User: How does a small protein grip a site where aromatic rings sit among charged side chains and loop backbone? The target is bacterial 7,8-dihydroneopterin aldolase, and the design is a 66-residue minibinder.

Target: MSRDIVYIRDLQVETIIGIYDWERKIKQTVSIDIEMATDIAKAAKSDNIEDALNYKAVGKRIIKLVADSEYQLIETMVETIAQIVLKEFNVNWLRLRVSKPGALRGAKDVGIVIERQNAE

Starting binder: GEDDEELTEEEYQDLLRIFEFMEEFFREQGPEEDFPRAARHYRAIGRRIARHRRRKFLRRRGLLPQ

The predicted pose of the binder on its target:
Amino acid sequence: MSRDIVYIRDLQVETIIGIYDWERKIKQTVSIDIEMATDIAKAAKSDNIEDALNYKAVGKRIIKLVADSEYQLIETMVETIAQIVLKEFNVNWLRLRVSKPGALRGAKDVGIVIERQNAE
Amino acid sequence: GEDDEELTEEEYQDLLRIFEFMEEFFREQGPEEDFPRAARHYRAIGRRIARHRRRKFLRRRGLLPQ
């Protein structure tokens, strides 16, 4: 089954992330990509903003959540973002990546990708 | 020019502590070249520390205004 996607790519947020003593003391940039299922056909037919996913509001919510957080694990951060988007926005499926650019020599980034949907 | 924002003594002491934590991290986990992300922060903090020390030195000699 195909689905239309609204996406945000490379949303960069400064946050406290990691387990090492230095990581607890300075903000580091994480990169966030999110894909959200939406009904593009409905919005395109009506040309009504109320029928479109408010990706700006989603982005602002993610920025605030992450910037105000001090997670040790990317796993916790990524799951928390996913659950908030599913709960607070009209989004029933998403794919989400959180990554740390340059975390390891030879790798562009290191991160986690998850896919989540509401129980329905 | 460079960022001329001056550190308070408290901020300077905080940066020194973070710098020490990062030196410990590299001792335990591996050299800077293995951790480019950490290395960038480490070098940036080192530059701020060096700049602060230079400003204090110059002020004590009367070579830099308040």
């Amino acid at each position: 089954m195909s689905r239309d996607i609204v996406y945000i790519r490379d949303l960069q947020v400064e946050t406290i992330i990691g387990i090492y003593d230095w990581e607890r003391k300075i903000k580091q940039t994480v990169s966030i990509d999110i894909e959200m299922a939406t009904d593009i056909a409905k919005a395109a037919k009506s040309d009504n903003i109320e029928d479109a996913l408010n990706y700006k509001a989603v982005g602002k919510r993610i920025i605030k959540l992450v910037a105000d957080s001090e997670y040790q694990l990317i796993e916790t951060m990524v799951e928390t973002i996913a659950q908030i988007v599913l709960k607070e926005f009209n989004v029933n499926w998403l794919r989400l990546r959180v990554s740390k650019p340059g975390a390891l020599r030879g790798a562009k980034d290191v991160g986690i990708v998850i896919e989540r949907q509401n129980a329905e | 020019g460079e960022d001329d924002e001056e550190l308070t003594e408290e901020e300077y002491q905080d940066l020194l502590r973070i710098f020490e934590f990062m030196e410990e991290f590299f001792r335990e986990q591996g050299p800077e070249e293995d951790f480019p992300r950490a290395a960038r922060h480490y070098r940036a903090i080192g530059r701020r520390i060096a700049r602060h020390r230079r400003r204090k030195f110059l002020r004590r000699r009367g070579l830099l205004p308040q």

Model: It has to cover nonpolar surface without stranding polar groups. All structures and outcomes here are computed rather than measured, reflecting how a model judges each variant's interface. Each trial swaps binder residues in the best design so far, called the reference.

User: Binder R37, in helix 2, touches target K100 and A103 and hydrogen-bonds to Q28 and the backbones of T29, P101 and G102. Does R37D leave predicted binding intact?

Model: Yes, and improves it, so D37 joins the reference. It keeps only the packing and backbone hydrogen bond with target G102. A short, negative side chain may suit the neighbourhood of target K100 better than a long, positive one.

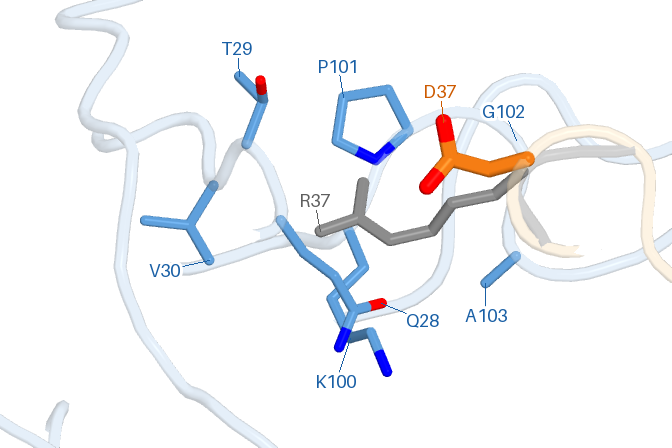
R37D near target Q28, T29 and K100 to A103, with the old side chain gray, the new orange and target residues blue. The close-ups each come from a single predicted structure, whose polar contacts are dashed; the text follows the consensus of the predictions, so the two can differ.

User: Binder P36 rests against target L104 and R105. Does P36M enhance modelled binding?

Model: No, it reduces it sharply, leaving no reliable placement for the binder. Proline's rigid ring probably shapes the start of helix 2.

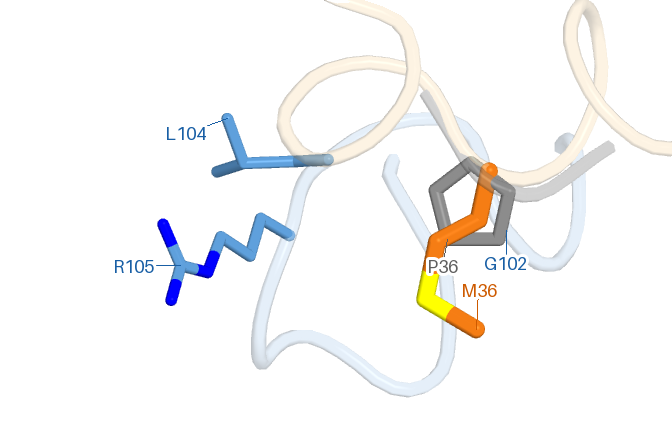
P36M beside target G102, L104 and R105.

User: Binder Q29 touches and hydrogen-bonds to target Y20, while binder F57 makes no lasting contact. What do Q29V and F57G do to the complex's predicted strength?

Model: They strengthen it, and both carry forward. V29 lies against target Y20 without the hydrogen bond. Nonpolar contact may suit that ring, but neither swap can be credited alone.

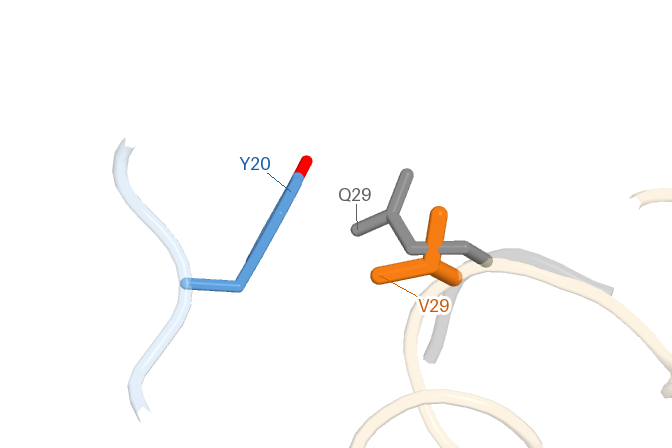
Q29V beside target Y20.

User: Binder F25, in helix 1, contacts target Y20 and W22, and binder A38 also meets W22. True or false: F25W with A38I strengthens predicted binding.

Model: False; it gets much weaker, and the binder's position becomes uncertain. Enlarging both side chains may crowd target W22.

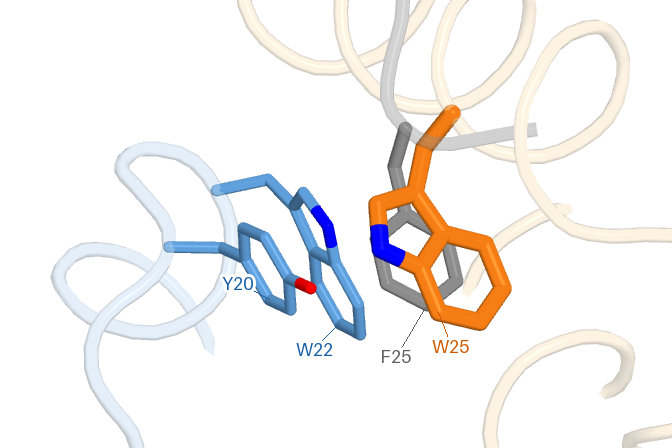
F25W beside target Y20 and W22.

User: Binder F21, in helix 1, lies against target D21, W22 and K25. True or false: F21V changes computed binding very little.

Model: False; it deteriorates. V21 loses target K25, probably for lack of reach. Binder E24 no longer sits close to the like-charged target D21, but any relief seems insufficient.

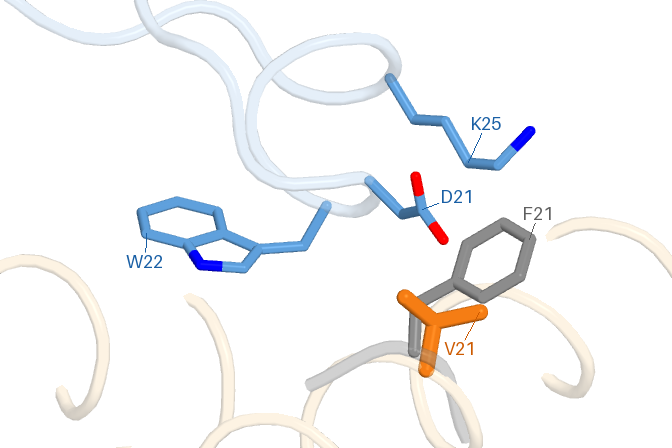
F21V among target D21, W22 and K25.

User: Binder M22 contacts target W22, and F35 in the binder's loop grazes target G102 and A103. Do M22L and F35L improve or worsen predicted binding?

Model: They worsen it greatly, with no dependable arrangement emerging. Branched leucine may fit W22 poorly, or the loop may need its ring.

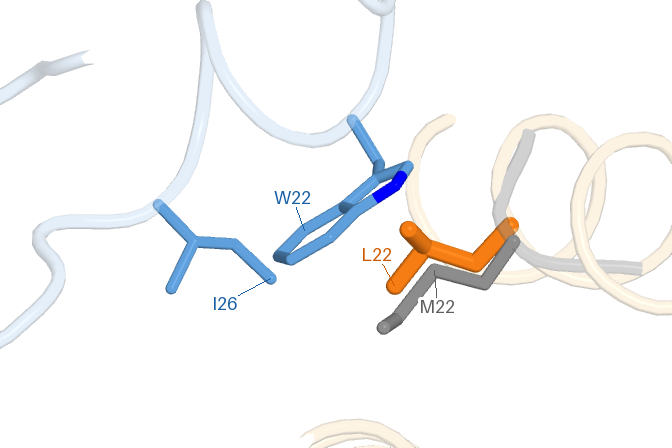
M22L, overlaid on the earlier design's pose, near target W22 and I26.

User: In that loop, binder E33 brushes target R105. Does E33Q with F35N leave predicted binding intact?

Model: No, it impairs it severely, and the docking is uncertain. Both variants lacking F35 fare badly, hinting that it supports the loop, though neither isolates it.

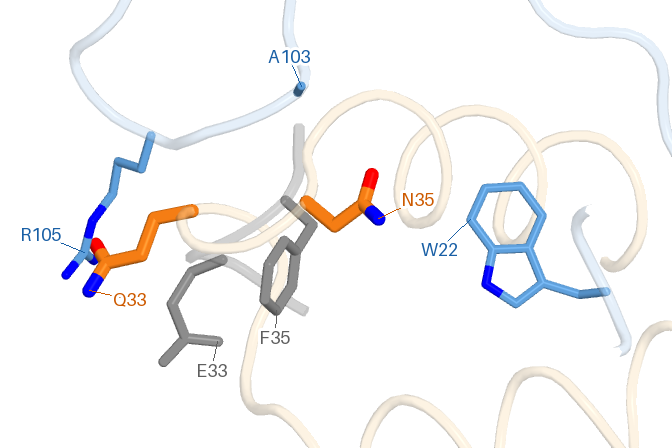
F35N and E33Q, overlaid on the earlier design's pose, near target W22, A103 and R105.

User: Binder D37 holds target G102, while binder E33 skims target R105. Does E33Q with D37Q enhance modelled binding?

Model: No, it reduces it. Q33 still skims R105, and Q37 adds contact with target Q28 and hydrogen bonds to the T29 and P101 backbones. These gains don't explain the decline; lost negative charge might.

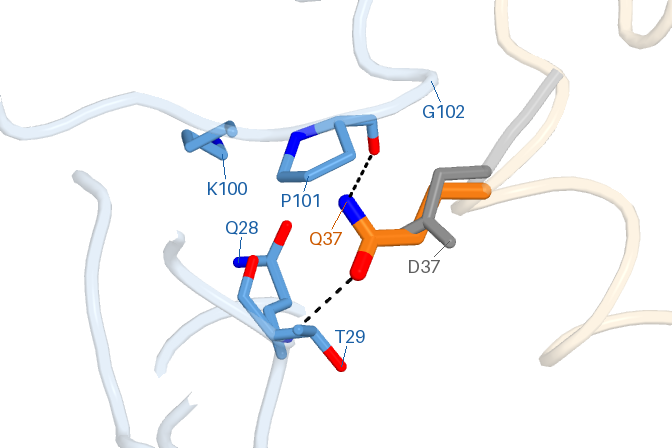
D37Q near target Q28, T29 and K100 to G102.

User: Binder F25 spans target Y20 and W22. What does F25L alone do to the complex's computed strength?

Model: It weakens it drastically, leaving no trustworthy pose. Leucine is nonpolar too, so the target's rings probably need phenylalanine's broad, flat face.

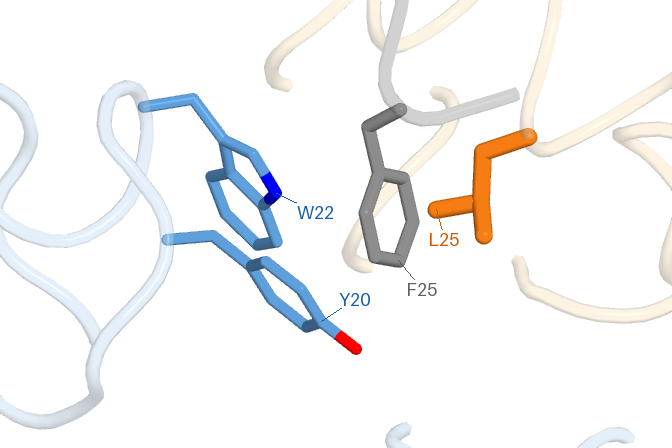
F25L beside target Y20 and W22.

User: Binder F21 meets target D21, W22 and K25, and binder V29 meets target Y20. True or false: F21L with V29Q strengthens predicted binding.

Model: False; it is essentially unchanged, and the reference stands. L21 keeps the same partners, Q29 regains its hydrogen bond to Y20, and binder E24 is no longer near target D21. The swaps could each be neutral or could cancel.

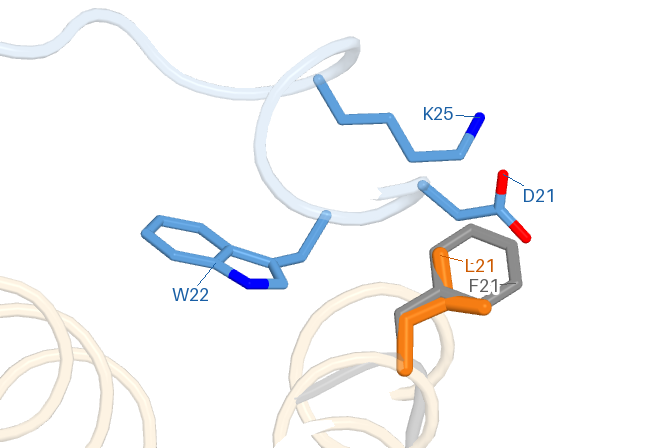
F21L among target D21, W22 and K25.

User: Binder F21 and F25 share target W22. True or false: F21I with F25L changes modelled binding very little.

Model: False; it deteriorates steeply, and the binder cannot be placed with confidence. F25L alone does likewise, so this says little about isoleucine.

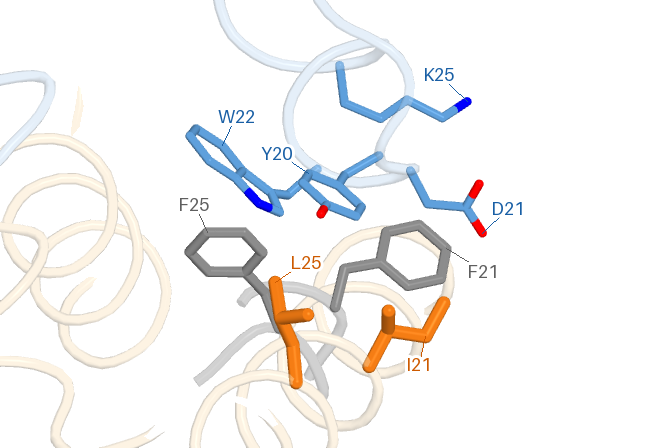
F21I and F25L near target Y20, D21, W22 and K25.

User: Binder F21 and A38 reach target W22 from different helices. Do F21Y and A38L improve or worsen predicted binding?

Model: They worsen it greatly, giving no settled complex. As with A38I, bulk at 38 may crowd W22, though tyrosine's hydroxyl could also be responsible.

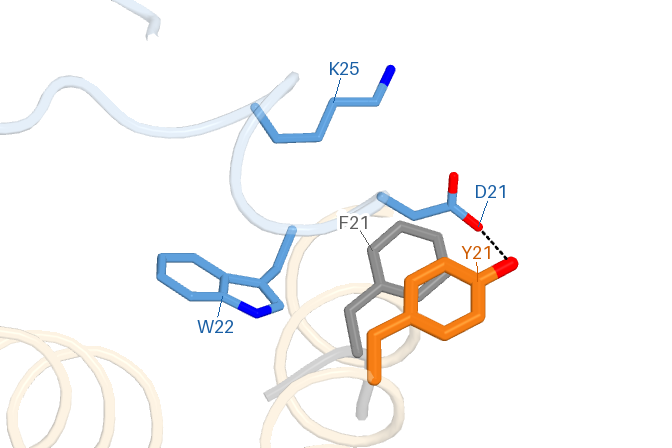
F21Y among target D21, W22 and K25.

User: Binder D14 has no regular target partner, while binder F21 covers target D21, W22 and K25. Does D14E with F21M leave predicted binding intact?

Model: Yes, and improves it, so both enter the reference. M21 keeps those partners, E14 just reaches target K25, and binder E24 no longer lies close to target D21. Flexible methionine may fit better, or the longer acid may attract K25; their contributions aren't separated.

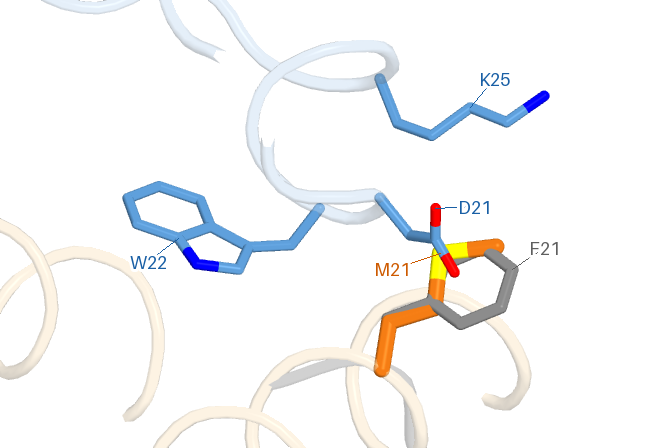
F21M among target D21, W22 and K25.

User: Binder E33 only grazes target R105. Does E33Q alone enhance computed binding?

Model: No, it is about the same, and E33 stays. Q33 makes the same glancing contact, so this charge seems dispensable. That points to D37Q as the likelier cause when those swaps were paired.

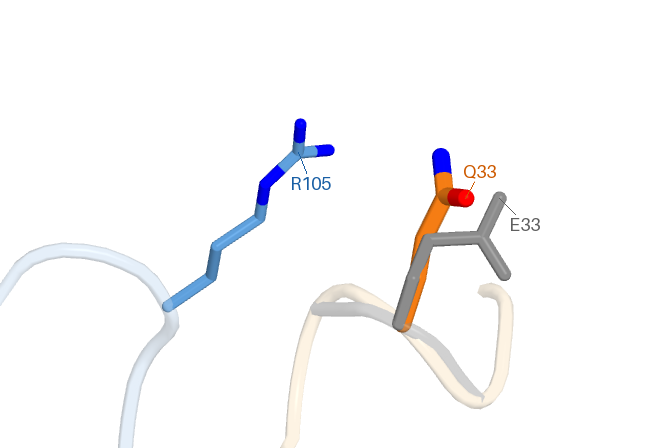
E33Q beside target R105.

User: Binder I18, in helix 1, leans on target K25 and I26. What does I18V do to the complex's predicted strength?

Model: Nothing notable, so I18 remains. Valine keeps K25 but loses I26, suggesting that the latter contact adds little.

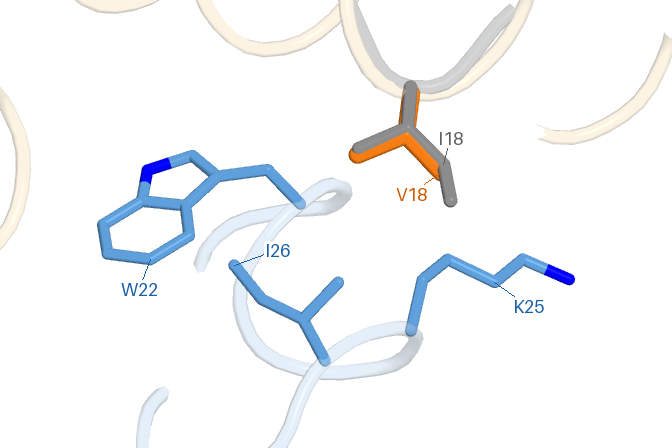
I18V near target W22, K25 and I26.

User: Binder F25 sits against target Y20 and W22, and binder E33 brushes target R105. True or false: F25L with E33K strengthens modelled binding.

Model: False; it gets far weaker, with no reliable docking. Losing the ring is probably enough, whether or not lysine repels R105.

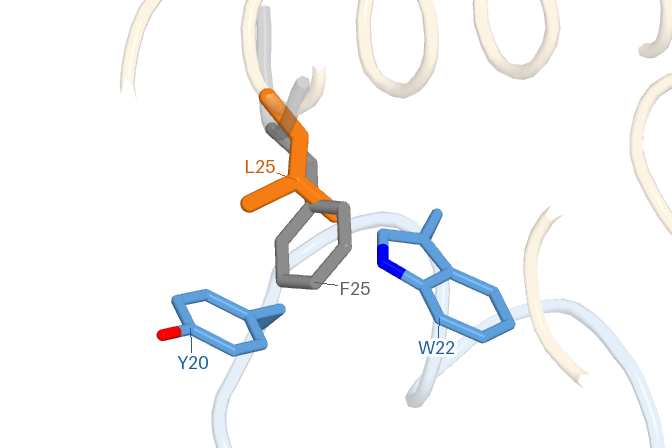
F25L near target Y20 and W22.

User: Binder M21 touches target D21, W22 and K25, a helical turn from binder F25 on target Y20 and W22. True or false: M21Q with F25Y changes predicted binding very little.

Model: False; it deteriorates. Y25 keeps both rings and binder E14 gains a salt bridge to target K25, but Q21 touches only target D21. Lost nonpolar packing is a plausible cause, though the new hydroxyl may contribute.

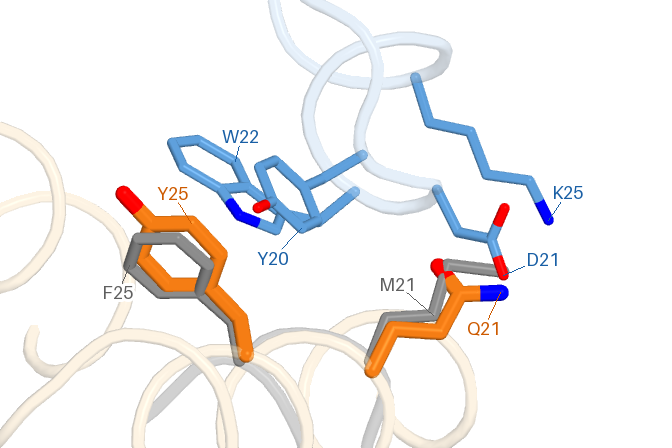
M21Q and F25Y near target Y20, D21, W22 and K25.

User: Binder M22 contacts target W22, and binder D37 holds target G102. Do M22R and D37L improve or worsen computed binding?

Model: They worsen it severely, leaving the interface undefined. Burying a charge against W22 could be costly, as could losing the aspartate.

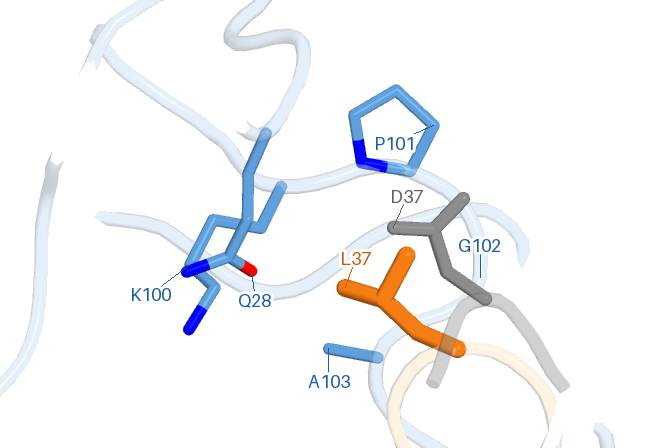
D37L near target Q28 and K100 to A103.

User: Binder E14 grazes target K25, and binder F25 bridges target Y20 and W22. Does E14D with F25L leave predicted binding intact?

Model: No, it impairs it heavily, and no credible pose emerges. Every F25L variant behaves this way, so shortening E14 need not be involved.

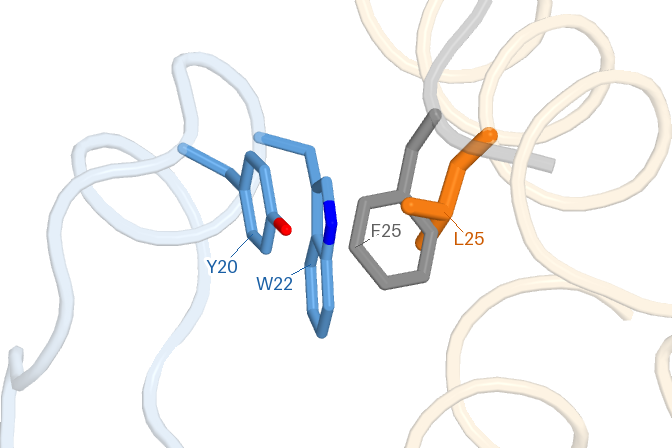
F25L with target Y20 and W22.

User: Which design comes out best overall?

Model: The one carrying D14E, F21M, Q29V, R37D and F57G. It is predicted to bind far better than the start, with a confidently modelled interface.

Final binder: GEDDEELTEEEYQELLRIFEMMEEFFREVGPEEDFPDAARHYRAIGRRIARHRRRKGLRRRGLLPQ

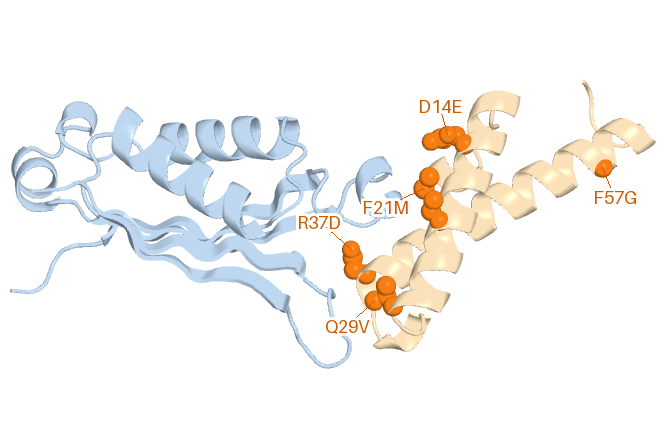
The final complex, with the target pale blue, the binder pale orange and side chains that differ from the start as orange spheres.

User: So what does this target want from a binder?

Model: The predictions favor a close nonpolar fit around target Y20 and W22. The clearest requirement there is phenylalanine at binder position 25. Position 21 suits a nonpolar side chain long enough to reach target K25, such as methionine. Binder M22, V29 and a small A38 complete this patch, though their evidence comes from paired swaps. Binder I18 and H41 cover target I26.

Along the target loop from G102 to R105, the predictions favor proline at binder position 36 and aspartate at 37. Binder D34 adds a salt bridge and backbone hydrogen bond to target R105, although, like H41, it is untested. Position 18 tolerates valine, and 33 tolerates glutamine.

The models argue against leucine at 25, valine at 21, methionine at 36 and arginine at 37. More tentatively, they discourage glutamine at 21 or 37, extra bulk at 38, and replacing M22 or F35.